Researcher: The starting design is a 63-residue minibinder against the 16S rRNA (guanine(966)-N(2))-methyltransferase RsmD from Eubacteriales.

The target sequence is MPRVVSGKYRGTHLAAPKGENTRPTSDKVKEALFSIIQTRTPDARFLDLFAGSGQMGIEALSRGASEAFFVEYRGEASALIRDNIRKVHAERDAKVISADISSALRRLGEENRKFDLIFLDPPYAETEKQWSKTADLIGRYGLLEKGGMVIIEHSSDVDLQKNVINLTLTRRCKYGLTLLTFFTDRTILGE

The starting binder is GNITVAEVPRGDSPEAIEVRETTLLFIDAAASTDDPEDSARHQRRARQAAAVLTAIIRRDEAQ

Modelled complex:
């Protein structure tokens, strides 16, 4: 059962989708991620893709993100995300999009939404396909804020390409069999 | 009020350098938008990052 690790909701247990294929990110990996992005999380707009229980977006809200959007295709899972948001009383700062990635990202682009932090946790078997597709759509729809960051959680057996359209790999962090890979906009800092 | 580049402290450690760059990024983002709410949001982010930076510098000086 996932748990909020830190911030204003710390200690809250979150409902998770049933089944063996829904394994939550470990507390260690979550602590490590949010330690790395600690200066970027306050007042950030956070996008949680392949959101599952919504634990990553909720953790971001707990640590001071101003809003979080959750994309989850599976109806049961998206309903659980809504329940978890309600449990922590974050309804005003959280939005759930029950749609596939392509439809959700197009809608966000049409609404002129931009995000400071975009997190992906696709099924491990689909990492490379989903990363390639999602990175393209983020660029196409202009979803990454100036100086924003895209983070993907994946198996340590997968090595993602350094050069993806409009995104540059800046950091890789290994935690056992899990990798966190970080990308930022190539035009950052006006260099 | 708004934080300016001149008010952002400098430190020598890799962590201090990185947080300073992030703070300057937020100041630039605040100046680059014509939406007052977005500008205010990025200014809040800059002030919060600058506070973290100050704490890092103090920690580093304490050795």
């Amino acid at each position: 059962m996932p748990r909020v690790v830190s911030g204003k909701y710390r200690g809250t247990h979150l409902a998770a989708p049933k089944g063996e294929n829904t394994r939550p990110t470990s507390d260690k990996v979550k602590e490590a991620l949010f330690s790395i992005i600690q200066t970027r999380t306050p007042d950030a707009r956070f996008l949680d893709l392949f959101a599952g229980s919504g634990q990553m977006g909720i953790e971001a809200l707990s640590r001071g993100a101003s809003e979080a959007f959750f994309v989850e295709y599976r109806g049961e899972a998206s309903a659980l995300i809504r329940d978890n948001i309600r449990k922590v009383h974050a309804e005003r700062d959280a939005k759930v999009i029950s749609a596939d990635i392509s439809s959700a990202l197009r809608r966000l682009g049409e609404e002129n939404r931009k995000f400071d932090l975009i997190f992906l946790d696709p099924p491990y078997a689909e990492t490379e396909k989903q990363w390639s597709k999602t990175a393209d759509l983020i660029g196409r729809y202009g979803l990454l804020e100036k100086g924003g960051m895209v983070i993907i959680e994946h198996s340590s057996d997968v090595d993602l390409q350094k050069n993806v359209i409009n995104l540059t790999l800046t950091r890789r962090c290994k935690y056992g069999l899990t990798l966190l890979t970080f990308f930022t906009d190539r035009t950052i800092l006006g260099e | 009020g708004n934080i300016t580049v001149a008010e952002v402290p400098r430190g020598d450690s890799p962590e201090a350098i990185e947080v300073r760059e992030t703070t300057l990024l937020f100041i630039d983002a605040a100046a680059s938008t014509d939406d007052p709410e977005d500008s205010a949001r990025h200014q809040r982010r800059a002030r919060q990052a600058a506070a973290v930076l100050t704490a890092i510098i103090r920690r580093d000086e304490a050795q």

How does it sit?

Modeller: All structures and binding effects here are computed predictions, not laboratory measurements. The binder lays two helices across the target. On the first, Val19, Thr22 and Phe26 cover the target's helical Thr39 and Arg40, Leu25 meets its Gly147 and Leu189, and Glu18 and Asp28 pair with its Arg171 and Lys146. On the second, Arg41, Arg44 and Arg45 face the target's acidic loops around Asp43 and Asp116. The target has its own Arg45, which pairs with the binder's Asp38.

Researcher: Is the Ser32 to Val variant worse at binding than the starting design?

Modeller: No, it is predicted to be about equivalent. Serine on the first helix only grazes the target's Lys146. Valine rests against it more fully, to no evident benefit, so the starting design stays.

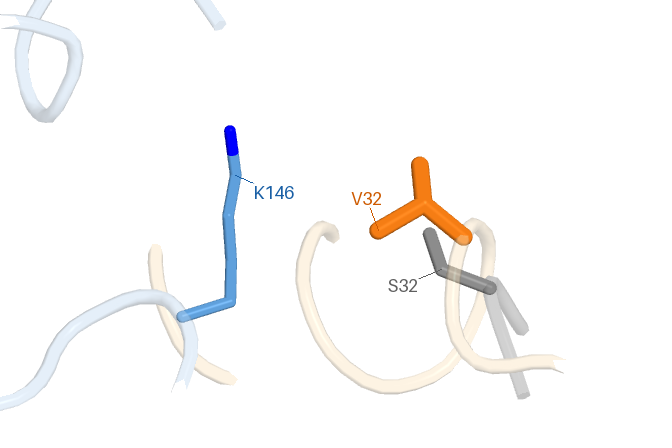
Ser32 to Val beside the target's Lys146, with the old side chain gray, the new one orange and target residues blue. Dashes in these pictures mark polar contacts in a single prediction; the text follows the consensus of the predictions, so the two can differ.

Researcher: How does binding shift, if at all, with Asp28 to Gln?

Modeller: The prediction shifts upward. This first-helix position trades its salt bridge to the target's Lys146 for contact with Ile188, while the binder's Glu21 picks up the target's Arg186 and Leu189. A longer, neutral side chain may suit this partly hydrophobic loop. The variant becomes the best design so far.

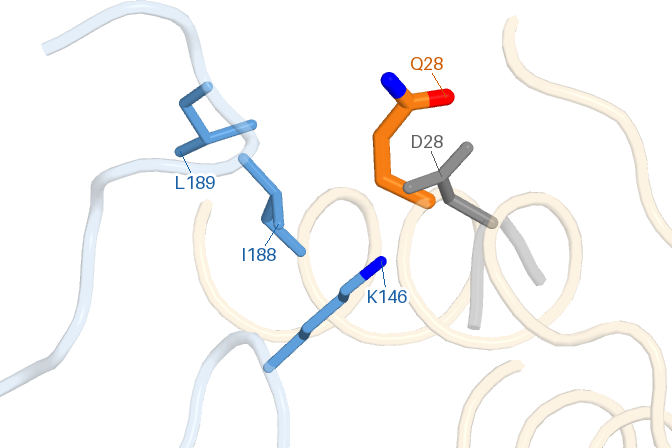
Asp28 to Gln with the target's Lys146, Ile188 and Leu189.

Researcher: Assess whether the binder's Arg45 to Ala damages binding.

Modeller: It does; predicted binding suffers greatly. Arginine hydrogen-bonds to the backbone of the target's Arg40, lies against Asp43 and forms a salt bridge with Asp116. A methyl group can supply none of that reach or charge, and the binder has no reliable placement.

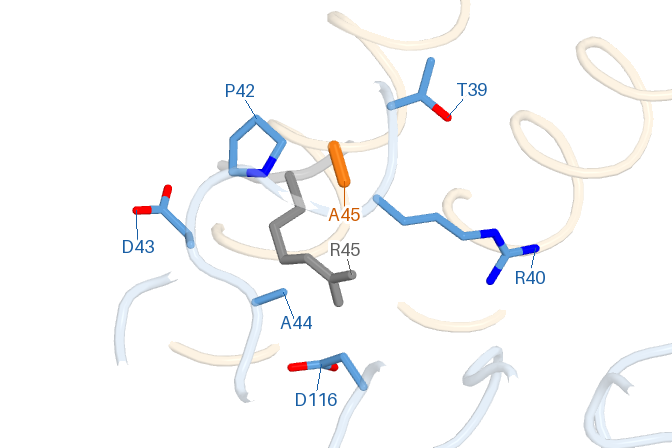
Arg45 to Ala near the target's Arg40, Asp43 and Asp116.

Researcher: Weaker or stronger: the binder with Arg41 to Gln?

Modeller: Far weaker, as modelled. Arginine, on the second helix, bonds to the backbone of the target's Asp43 and pairs with Asp116 and Glu145. Glutamine is shorter and cannot form salt bridges, which may be why no convincing complex emerges.

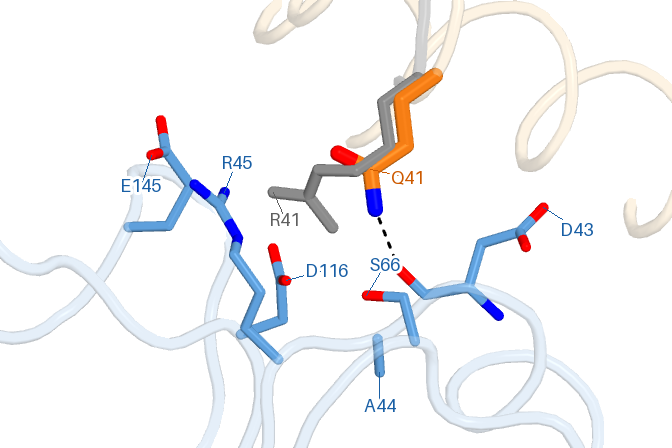
Arg41 to Gln near the target's Asp43, Asp116 and Glu145.

Researcher: Is the variant with Ala29 to Val and Asp38 to Glu worse than the best design so far?

Modeller: No, it is predicted to be better. Valine fits against the target's Lys146 and Ile188, which alanine hardly reaches, and glutamate preserves the salt bridge to the target's Arg45. The binder's Gln28 gains a hydrogen bond to Ile188's backbone, though Glu21 loses its new contacts. Filling space on the first helix plausibly helps, but neither replacement is isolated. Both are carried forward.

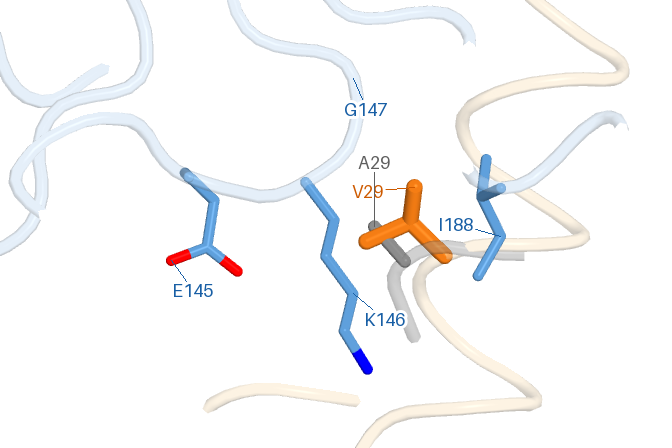
Ala29 to Val with the target's Lys146 and Ile188.

Researcher: How does binding shift with Gln28 to Asp and Val29 to Ala?

Modeller: Downward, in the prediction. Aspartate regains the salt bridge to the target's Lys146, but both positions lose Ile188, and the binder's Leu25 leaves Leu189. The ion pair seems a poor exchange for a close fit against that loop, so Gln28 and Val29 stay.

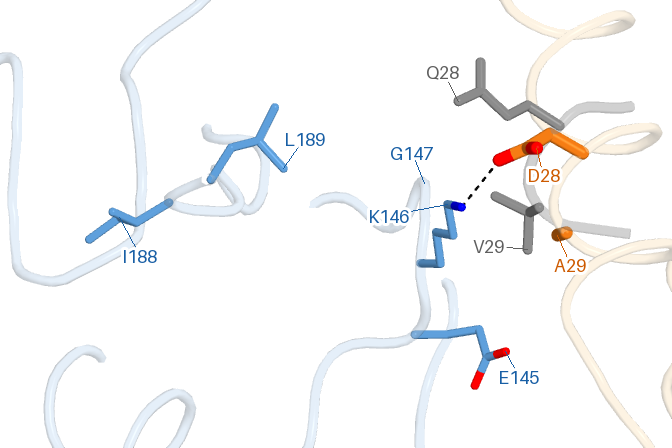
Gln28 to Asp and Val29 to Ala with the target's Lys146, Ile188 and Leu189.

Researcher: Assess whether Arg41 to Glu damages binding.

Modeller: It does; computed binding suffers badly, with no dependable pose. Where arginine pairs with the target's Asp116, glutamate would bring negative charge into an acidic patch, probably causing repulsion.

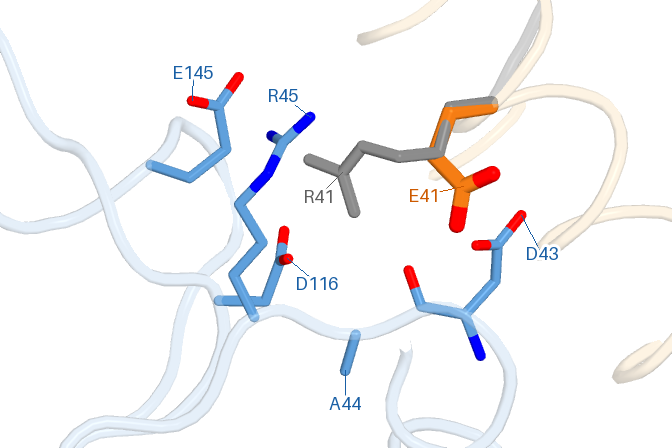
Arg41 to Glu, laid onto the earlier design's pose, near the target's Asp43, Asp116 and Glu145.

Researcher: Weaker or stronger with Glu21 to Gln and Arg41 to Tyr?

Modeller: Predicted to be much weaker. Glu21 only skims the target's Arg186, and glutamine makes no lasting contact. Tyrosine keeps the bond to the backbone of the target's Asp43 and hydrogen-bonds to Asp116, but the salt bridge is gone. I suspect the missing charge, although the replacements come together.

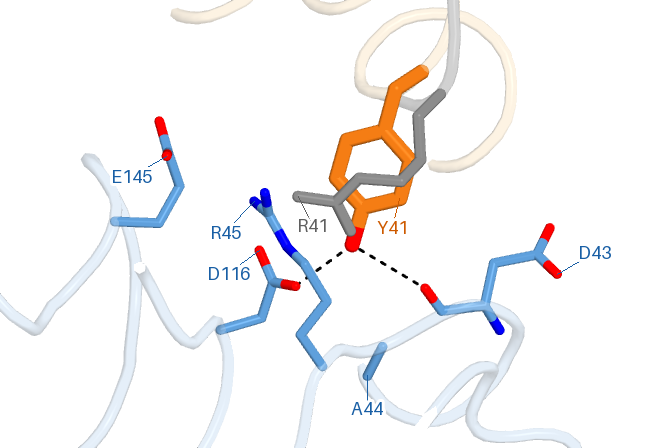
Arg41 to Tyr with the target's Asp43, Arg45 and Asp116.

Researcher: Is the variant with Thr4 to Ser, Arg10 to Lys, Thr22 to Ile and Glu38 to Asp worse?

Modeller: No, the prediction is about level. Binder positions 4 and 10 lie in a loop off the interface. Ile22 adds the target's Thr39 to its Arg40 contact, but the binder's Val19 and Val52 lose Thr39. Asp38 still pairs with the target's Arg45, suggesting either acid serves. None is kept.

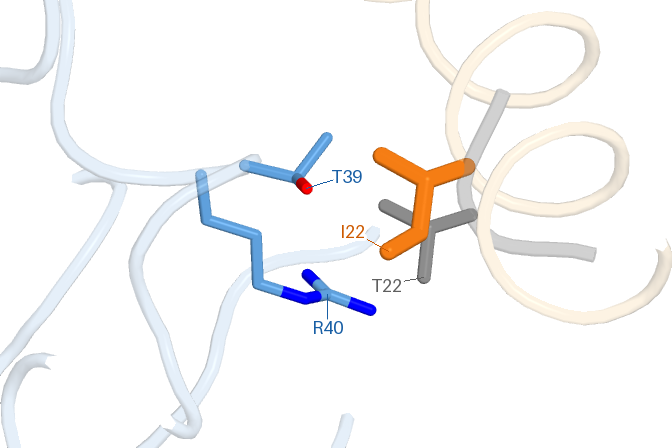
Thr22 to Ile with the target's Thr39 and Arg40.

Researcher: How does binding shift with Ser32 to Glu, Arg41 to Lys, His42 to Tyr and Ala49 to Ser?

Modeller: Sharply downward, as computed. Lysine keeps the salt bridge to the target's Asp116 but loses Asp43. Glu32 forfeits serine's hydrogen bonds to the target's Lys146, Tyr42 bonds to Asp116 instead of Glu145, and Ser49 settles against Thr39. The binder's Gln28 also releases Ile188. Charge alone may not replace arginine's broad hydrogen-bonding head, but the blame could be shared.

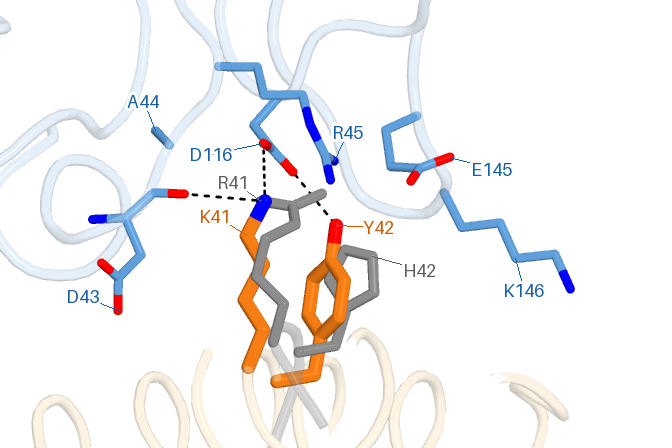
Arg41 to Lys and His42 to Tyr with the target's Asp43, Asp116 and Glu145.

Researcher: Assess whether Glu21 to Leu, Glu38 to Leu, Ala49 to Pro and Val52 to Ala damage binding.

Modeller: They do; predicted binding suffers. Leu21 remains marginal, Leu38 cannot form the salt bridge to the target's Arg45, and Ala52 withdraws from Thr39. Pro49 touches Thr39, but proline lacks a backbone amide hydrogen and may strain the second helix. Any of these could contribute.

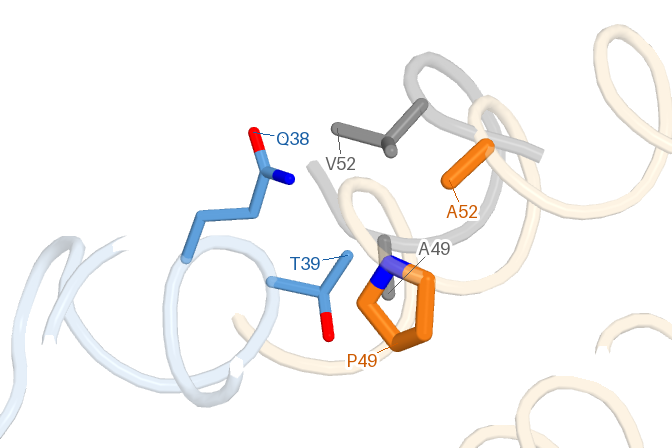
Val52 to Ala and Ala49 to Pro near the target's Gln38 and Thr39.

Researcher: Weaker or stronger with Arg44 to Gly, Gln48 to Tyr, Ala55 to Arg and Glu61 to Arg?

Modeller: Stronger, by prediction. Glutamine meets only the target's Pro42, whereas tyrosine's ring spans Thr39 and Pro42. Gly44 gives up a salt bridge to the target's Asp43, and positions 55 and 61, further along the second helix, make no stable contact before or after. The wider aromatic contact is a plausible but unproven cause. All four enter the best design so far.

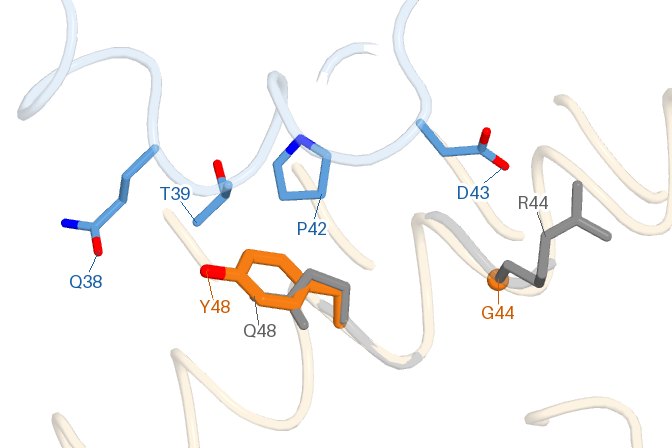
Gln48 to Tyr and Arg44 to Gly with the target's Thr39, Pro42 and Asp43.

Researcher: Is the variant with Tyr48 to Trp and Val52 to Met worse?

Modeller: No, it is modelled as roughly equivalent. Tryptophan covers the same Thr39 and Pro42 on the target, and methionine extends from Thr39 to Gln38. Extra bulk appears tolerated but unrewarded, so Tyr48 and Val52 remain.

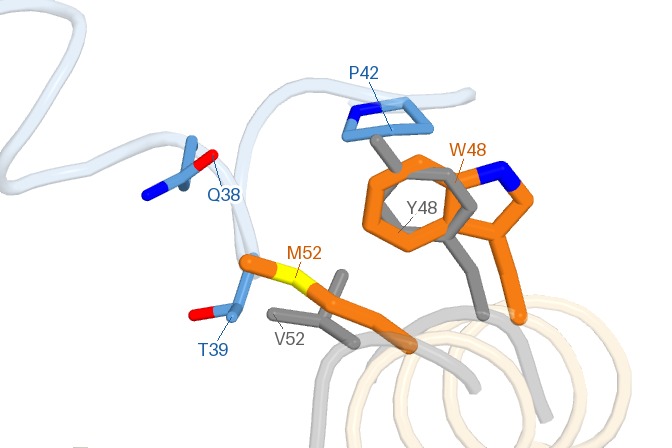
Tyr48 to Trp and Val52 to Met with the target's Gln38, Thr39 and Pro42.

Researcher: How does binding shift with the binder's Arg45 to Tyr?

Modeller: Steeply downward in the prediction, leaving no trustworthy pose. A rigid, neutral ring probably cannot link the target's Arg40 backbone and Asp116 as the flexible, charged arginine does.

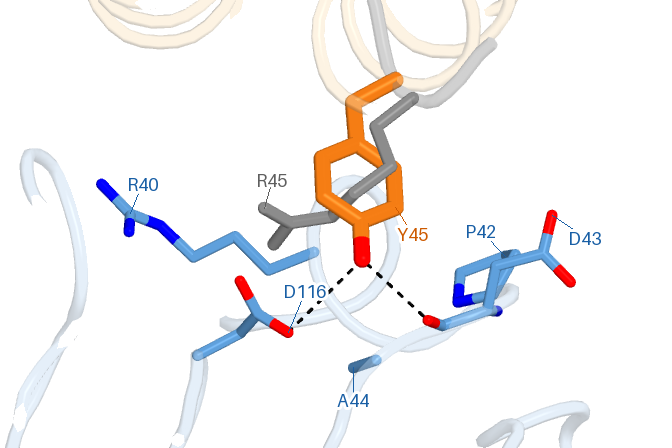
Arg45 to Tyr near the target's Arg40, Asp43 and Asp116.

Researcher: Assess whether Arg41 to Glu damages binding in the present design.

Modeller: It does; predicted binding again falls greatly, and the placement is uncertain. The replacements adopted since evidently cannot offset swapping arginine's hold on the target's Asp43 and Asp116 for a like charge.

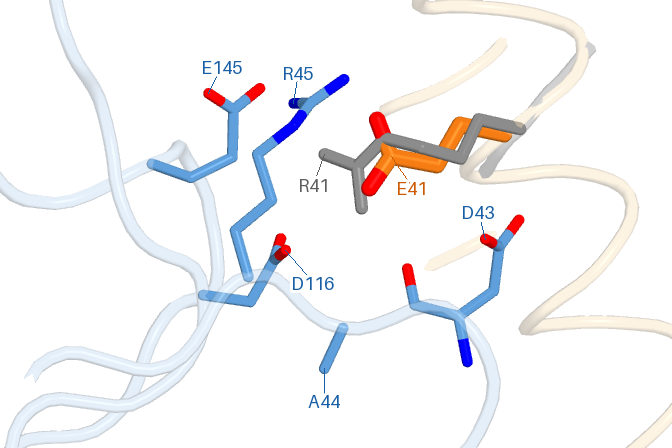
Arg41 to Glu, overlaid on the earlier design's pose, beside the target's Asp43 and Asp116.

Researcher: Weaker or stronger with Phe26 to Tyr and the binder's Arg45 to Gln?

Modeller: Weaker, as computed. Tyr26 lies against the target's Arg40 just as phenylalanine does. Gln45 hydrogen-bonds to Asp116 but loses the salt bridge and the bond to Arg40's backbone, the likelier cost. That remaining polar link may explain a milder loss than with alanine or tyrosine at 45.

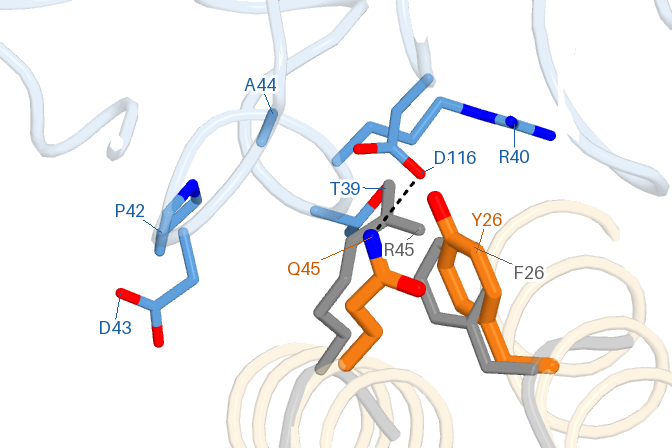
Arg45 to Gln and Phe26 to Tyr with the target's Arg40 and Asp116.

Researcher: Is the variant with Ile17 to Arg and Glu21 to Gln worse?

Modeller: No, it is predicted to be about the same, and is not adopted. On the first helix, position 17 stays clear of the target, and either residue at 21 only brushes its Arg186. This points to Tyr41 as the cause of the earlier loss alongside Gln21.

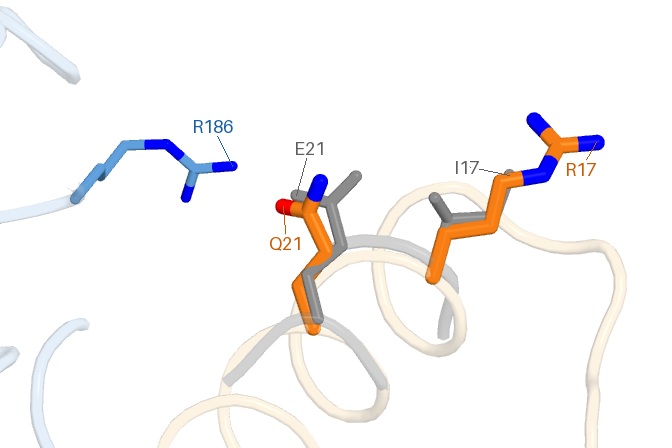
Glu21 to Gln and Ile17 to Arg, shown with the target's Arg186.

Researcher: Which design is best overall?

Modeller: The one carrying Gln28, Val29, Glu38, Gly44, Tyr48, Arg55 and Arg61. It is predicted to bind far better than the start, with a confidently modelled interface.

Its sequence is GNITVAEVPRGDSPEAIEVRETTLLFIQVAASTDDPEESARHQGRARYAAAVLTRIIRRDRAQ

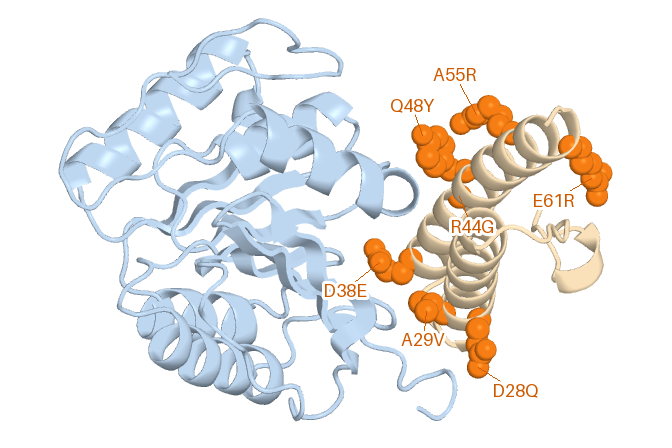
The whole final complex, with the target pale blue, the binder pale orange and side chains that differ from the start as orange spheres.

Researcher: What does this target want from a binder?

Modeller: Above all, the predictions favor arginines at binder positions 41 and 45, pairing with the target's Asp116 and bonding to the backbone of its Asp43 and Arg40. Around them, they favor neutral Gln28 and compact, hydrophobic Val29 along the target's Ile188 and Lys146, an aromatic ring at 48 over its Thr39 and Pro42, and an acid at 38 facing its Arg45. The evidence for 29, 38 and 48 comes only from combined replacements.

The predictions argue against shortening, neutralizing or reversing either arginine and, more tentatively, against lysine at 41 or proline within the second helix. Extra bulk at 32 or 52 brings no predicted gain. Nor is every salt bridge worth keeping: designs that give up those at binder positions 28 and 44 are predicted to bind better.